Minibinder designs against a Verrucomicrobiota CBM-cenC domain

The site on this CBM-cenC domain-containing protein from Verrucomicrobiota posed a mixed chemical problem. Its strands exposed glycines and nonpolar side chains, while the adjoining loops carried a tyrosine, amides and charges. A binder had to cover the first surface while accommodating the polar groups of the second. All structures and outcomes here were computed rather than measured, so every statement about binding rests on a predicted interface.

Target sequence: MHPKLAVLAFSLSALAAPLAAQTGKALPLANGGFEEQLKGWSANADGGMSVASAAAAHSGKLGLRVTDAKDSAGSSLGSIRLPAVAGKTYEVRFQGRVVEGAGIGVYLRFIDAKGASLNSQQKKNEHIVALGRNHTAWQAHSVKGTAPEGTAKVEVWIHSYNKNTVTADFDDVALFEL

Starting binder: LLEELKAEKEKLEKEYTQLFLQADEAADKDDKKFKELKKQMAEVDNKLIEVKKQIAEEEAKLQ

The binder had 63 residues in two helices, and every residue numbered above 100 below belongs to the target. On the first helix, Tyr16 and Phe20 lay across the target's strands, and Asp24 hydrogen-bonded to Tyr107 and His159. The second helix ran from Lys163 to Arg133 and Asn134. Each design was made from, and compared with, the working design, meaning the best one so far.

1. Asp45Phe with Leu48Val ranked far lower. On the second helix, Asp45 had hydrogen-bonded to the backbone of Arg133 and Asn134 and to the Asn134 side chain, while Leu48 rested against Asn134. Phenylalanine cannot make those bonds, a plausible cause, but the model found no reliable placement for this binder.

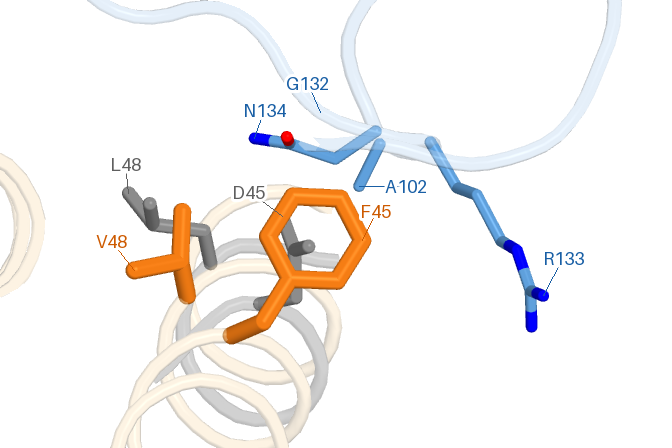
Asp45Phe and Leu48Val near Arg133 and Asn134, with old side chains gray, new ones orange and target residues blue. Throughout, dashed lines are the polar contacts of just the one model drawn; the text goes by what most predictions agree on, which may be fewer bonds.

2. Asp24Thr, Asp31Glu, Lys38Arg and Asp45Arg made a design much less likely to bind, by the model. Its position on the target was uncertain. The three aspartates had engaged Tyr107 and His159, Lys163, and the Arg133 loop, respectively. Arginine at 45 may have repelled Arg133, though no single replacement could be blamed.

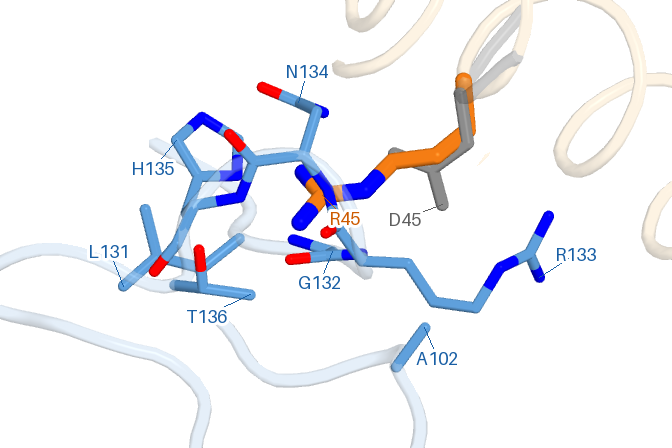
Asp45Arg, laid onto the earlier design's pose, beside target Gly132, Arg133 and Asn134.

3. Glu25Asp and Asn46Asp were expected to enhance affinity, and both entered the working design. Asp25, on the first helix, hydrogen-bonded to Gln122, where glutamate had lacked a steady partner. Asp46 turned a hydrogen bond with Arg133 into a salt bridge, and Asp45 gained one too. Negative charge seemed to suit this arginine, although either replacement could have contributed.

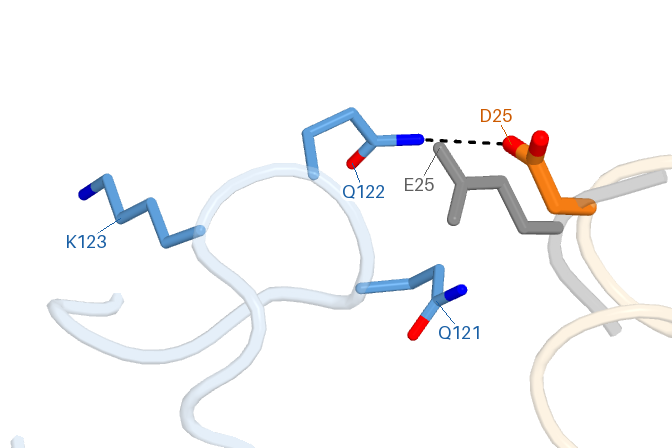
Glu25Asp with target Gln121, Gln122 and Lys123.

4. With Gln22Glu and Phe34Leu, the modelled interface improved, and the pair was carried forward. Position 22 gave up a marginal contact with Gln121, while Leu34 sat against Tyr161 and Lys163 as phenylalanine had. Thr17 gained contacts with Asn125, Ile128 and the Ala130 backbone, though Asp25 lost its bond to Gln122. The smaller leucine may have let the helices settle differently.

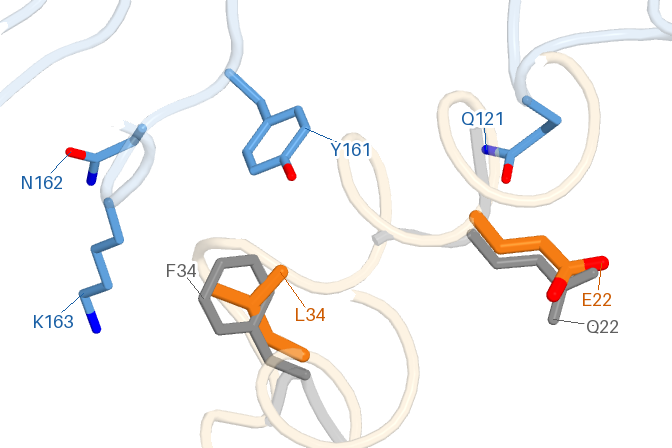
Phe34Leu and Gln22Glu with target Gln121, Tyr161 and Lys163.

5. Ala23Glu and Leu34Ile were expected to hurt severely. Both original residues had leaned on Tyr161. Glu23 kept that contact and added a backbone hydrogen bond, but Ile34 only grazed Tyr161 and Lys163, and Asp24 lost its bonds to Tyr107 and His159. Added bulk and charge at 23, or altered branching at 34, probably disturbed the fit around the tyrosine.

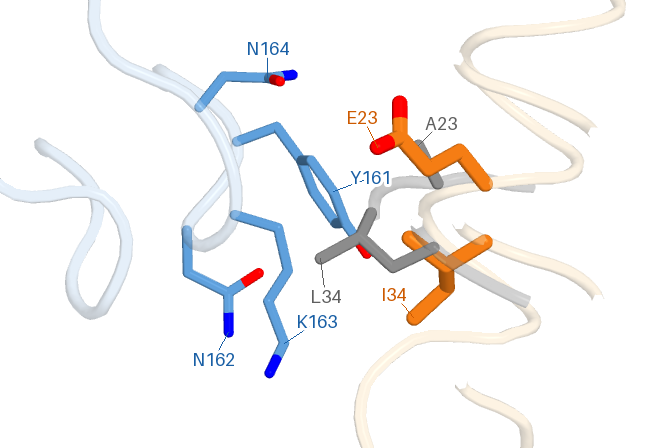
Ala23Glu and Leu34Ile along the target loop from Tyr161 to Asn164.

6. Lys38Trp plus Asp46Tyr ranked lower. On the second helix, position 38 traded a hydrogen bond to the Lys163 backbone for one to Tyr161. Tyr46 found no lasting contact in place of the salt bridge, and Ala42 lost its backbone bond to Arg133. A looser hold on that arginine was a likely contributor.

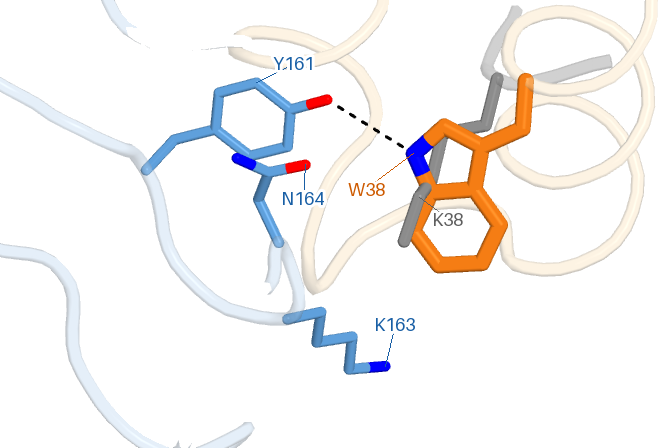
Lys38Trp with target Tyr161, Lys163 and Asn164.

7. Lys14Tyr and Asp31Tyr left the ranking essentially unchanged and were not kept. Position 14, on the first helix, lost its backbone hydrogen bond to Asn125. Tyr31 lay against Lys163 where aspartate had formed a salt bridge, so a ring along the lysine's hydrocarbon chain may have compensated for the charge pair.

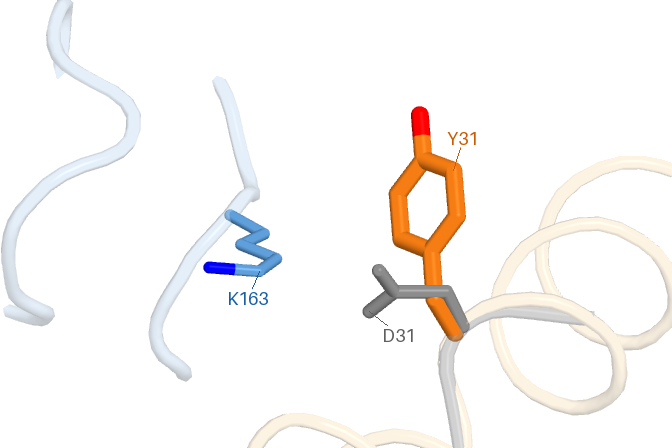
Asp31Tyr beside target Lys163.

8. Lys14Leu and Tyr16Arg were expected to reduce affinity sharply. Tyr16 had covered Ala130, Leu131 and Gly132 and hydrogen-bonded to the Gly103 backbone. Arginine merely brushed that surface, and neighbouring Thr17 lost its contacts. Position 14 had shed its Asn125 bond in design 7 without net cost, which pointed to the missing ring as the larger problem.

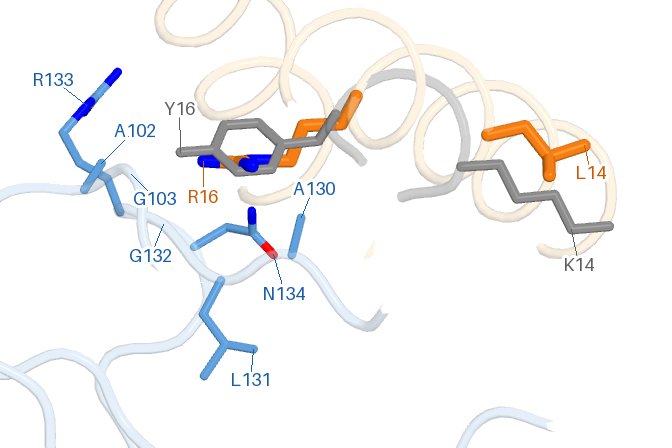
Tyr16Arg and Lys14Leu with target Gly103, Ala130, Leu131 and Gly132.

9. After Tyr16Gln and Leu34Asn, the modelled interface deteriorated greatly. Gln16 hydrogen-bonded to Asn134 but reproduced none of the tyrosine's strand contacts, and Asn34 retained Lys163 while losing Tyr161. Both amides appeared to be poor substitutes where nonpolar surface had been buried.

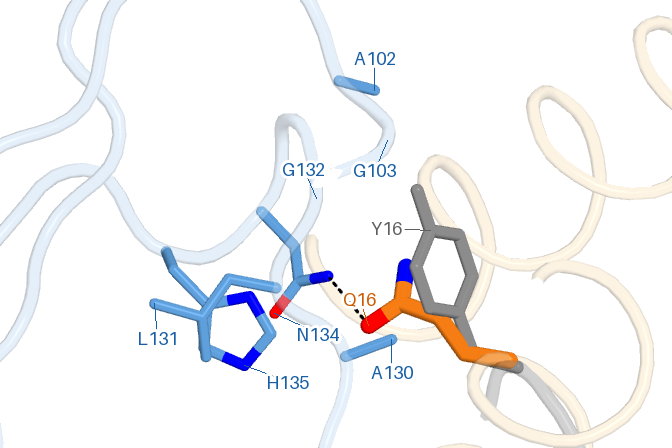
Tyr16Gln with target Gly103, Ala130 and Asn134.

10. Lys14Ser with Leu34Tyr ranked far below the working design. Ser14 lost the bond to Asn125, while Tyr34 still met Tyr161 and Lys163 and added a hydrogen bond to the Lys163 backbone. These contacts did not explain so large a drop, though it was consistent with leucine fitting better than a ring, as design 4 had suggested.

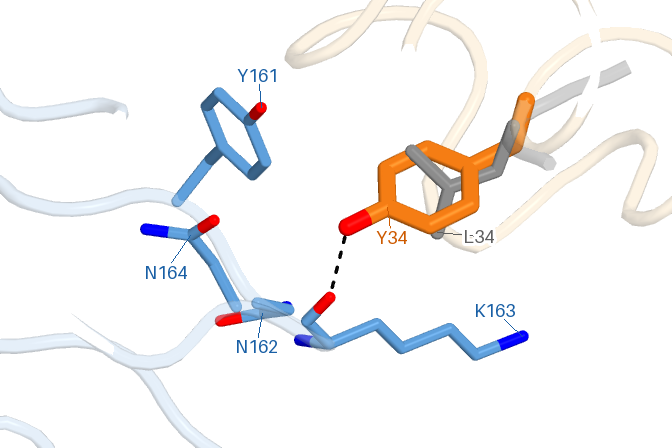
Leu34Tyr with target Tyr161, Asn162 and Lys163.

11. Ala23Gln and Ile49Val made binding much less likely, by the model. Ala23 had touched Tyr161 and Ile49 had touched Asn134, but the new complex was too uncertain to read. Together with design 5, this suggested little room at position 23, although neither design changed it alone.

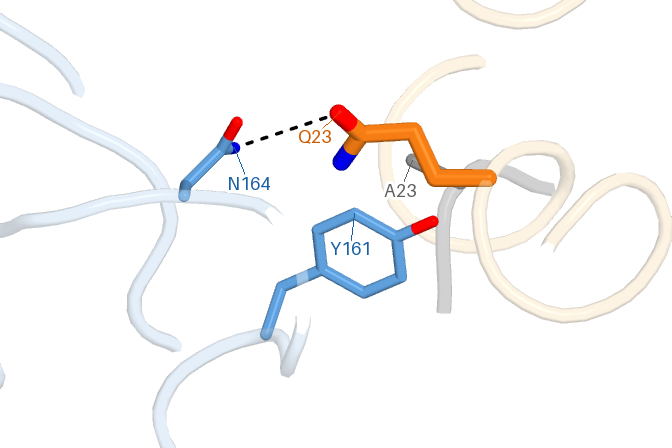
Ala23Gln near target Tyr161 and Asn164.

12. Lys9Ala, Lys14Gln, Leu37Val and Ala42Asp were together expected to help, and all joined the working design. Positions 9 and 37 had no steady target contact before or after, and Gln14 lost the bond to Asn125. Asp42 kept its backbone hydrogen bond to Arg133 and added a salt bridge, one helical turn from Asp46. Elsewhere, Glu13 reached His135, and Leu21 met Gln121 and Glu126. The new charge pair was the most direct explanation, but it was not isolated.

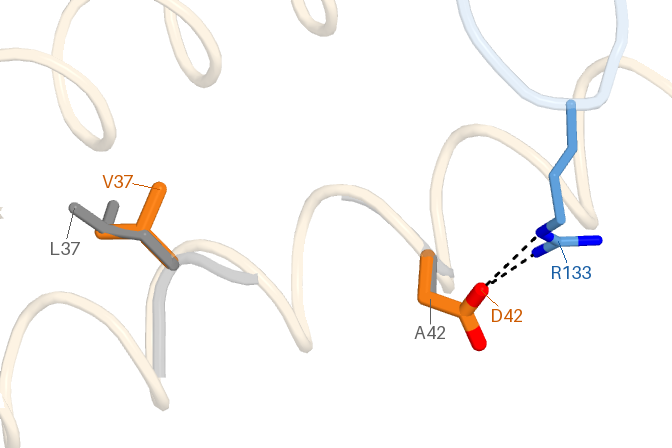
Ala42Asp and Leu37Val with target Arg133, the old binder laid onto the new pose.

13. The design with Lys6Arg, Asp24Pro, Asp31Pro and Lys32Ala ranked much lower. Positions 6 and 32 stayed out of the interface. Pro24 still touched Tyr161 but lost the hydrogen bond to His159, and Pro31 lost the Lys163 salt bridge. Proline also lacks a backbone amide hydrogen and may have distorted the helices.

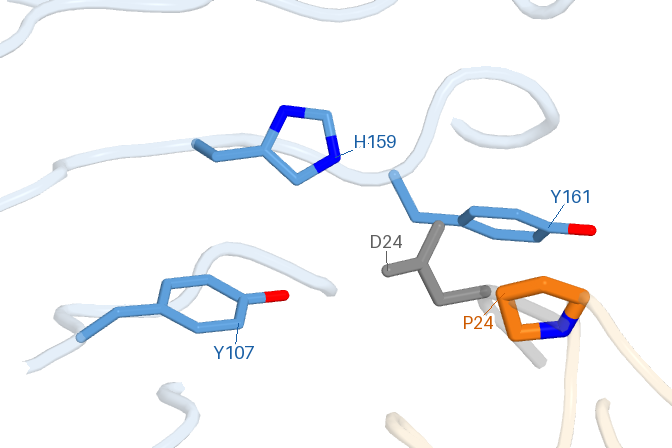
Asp24Pro with target Tyr107, His159 and Tyr161.

14. Leu21Trp and Asp24Asn were expected to reduce affinity. On the first helix, Leu21 had fitted against Gln121, Glu126 and Ile128, whereas tryptophan met only Asn125, perhaps being too large for the same space. Asn24 preserved the contacts with His159 and Tyr161, although removing the charge may also have mattered.

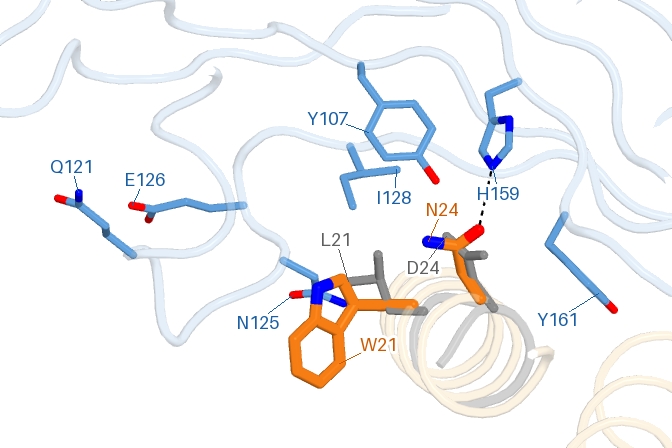
Leu21Trp and Asp24Asn with target Gln121, Asn125, Glu126, Ile128, His159 and Tyr161.

15. With Gln18Thr, Asp42Leu, Ile49Met and Gln63Tyr, the modelled interface deteriorated sharply. Thr18 gained hydrogen bonds to Asn125, Met49 remained against Asn134, and terminal position 63 still had no partner. Leu42, however, kept only a faint contact with Arg133, and Leu21 slipped from Gln121 and Glu126. Losing the salt bridge at 42 plausibly accounted for part of the fall.

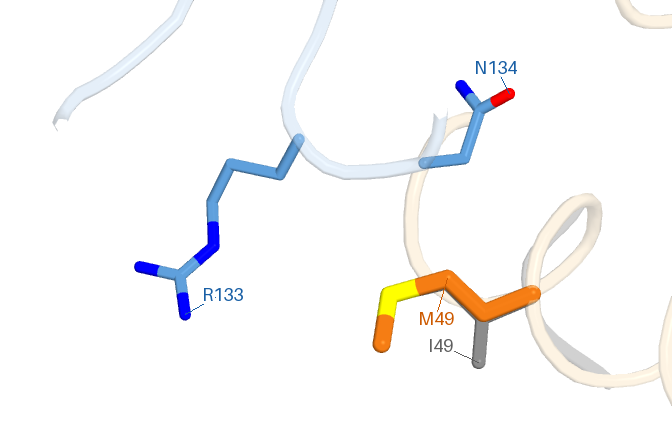
Ile49Met beside target Arg133 and Asn134.

16. Leu21Tyr, Asp24Ile, Ala27Leu and Asp45Gln were expected to hurt greatly. Tyr21 kept only Ile128, and Ile24 rested on Tyr107 instead of bonding to His159. Leu27 added Lys163 to its contacts. Gln45 still bonded to the Asn134 side chain but no longer to the loop's backbone, and Tyr16 and Thr17 also lost their bonds to target backbone. Extra nonpolar bulk apparently could not replace these polar contacts.

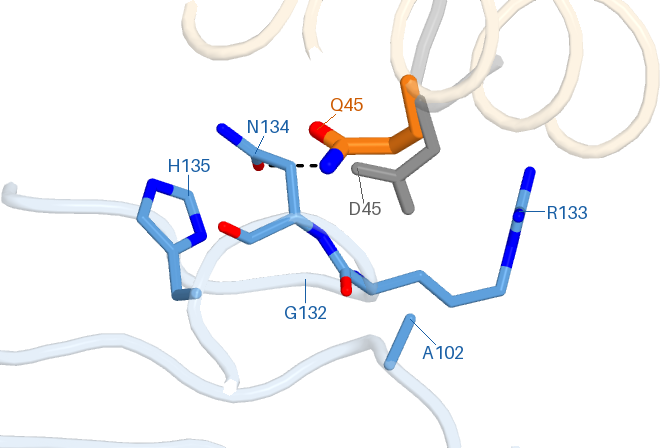
Asp45Gln with target Gly132, Arg133 and Asn134.

17. Ala27Glu with Glu59Val was less likely to bind, by the model. Position 59 remained outside the interface. At the end of the first helix, Glu27 kept alanine's contacts with Tyr161 and Asn162 and added hydrogen bonds to the backbone of Asn162 and Lys163. However, Asp28 lost its bond to Asn162, and Leu34 and Lys38 came away from Tyr161, suggesting that the longer side chain displaced its neighbours.

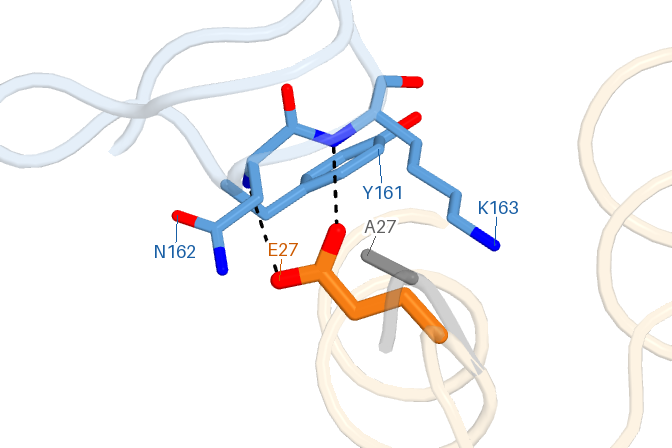
Ala27Glu with target Tyr161, Asn162 and Lys163.

Design 12 was the best overall, ranking far above the start with a confidently predicted interface. It carried Lys9Ala, Lys14Gln, Gln22Glu, Glu25Asp, Phe34Leu, Leu37Val, Ala42Asp and Asn46Asp.

Final binder: LLEELKAEAEKLEQEYTQLFLEADDAADKDDKKLKEVKKQMDEVDDKLIEVKKQIAEEEAKLQ

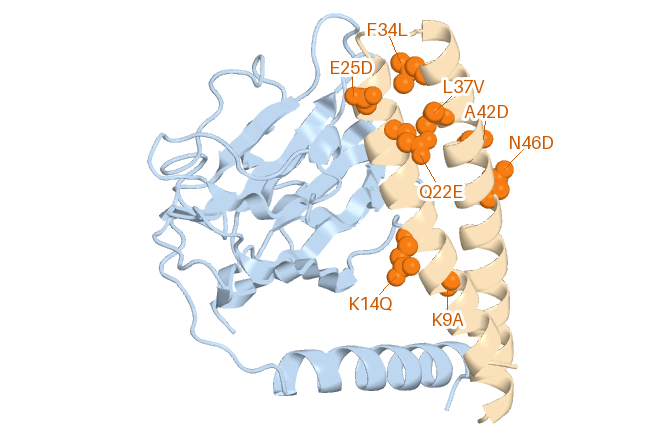
The final complex, with the target pale blue, the binder pale orange and side chains that differ from the start as orange spheres.

Over the target's strands, the predictions favored tyrosine at binder position 16 and leucine at 21. Phe20 covered much of this surface but was never varied. Around target Tyr161 they favored a compact fit, with alanines at 23 and 27, leucine at 34, and aspartate at 24 reaching His159. At the Arg133 and Asn134 loop they favored a cluster of aspartates, with 42 and 46 pairing with the arginine and 45 holding the backbone.

Because replacements always came in groups, these preferences remained inferences. The predictions argued against removing the ring at 16, enlarging 21, 23 or 27, exchanging the leucine at 34, putting proline in the helices, or giving up the aspartates at 24, 42, 45 and 46. They also tended to disfavor a new hydrogen bond when it came at the cost of existing packing.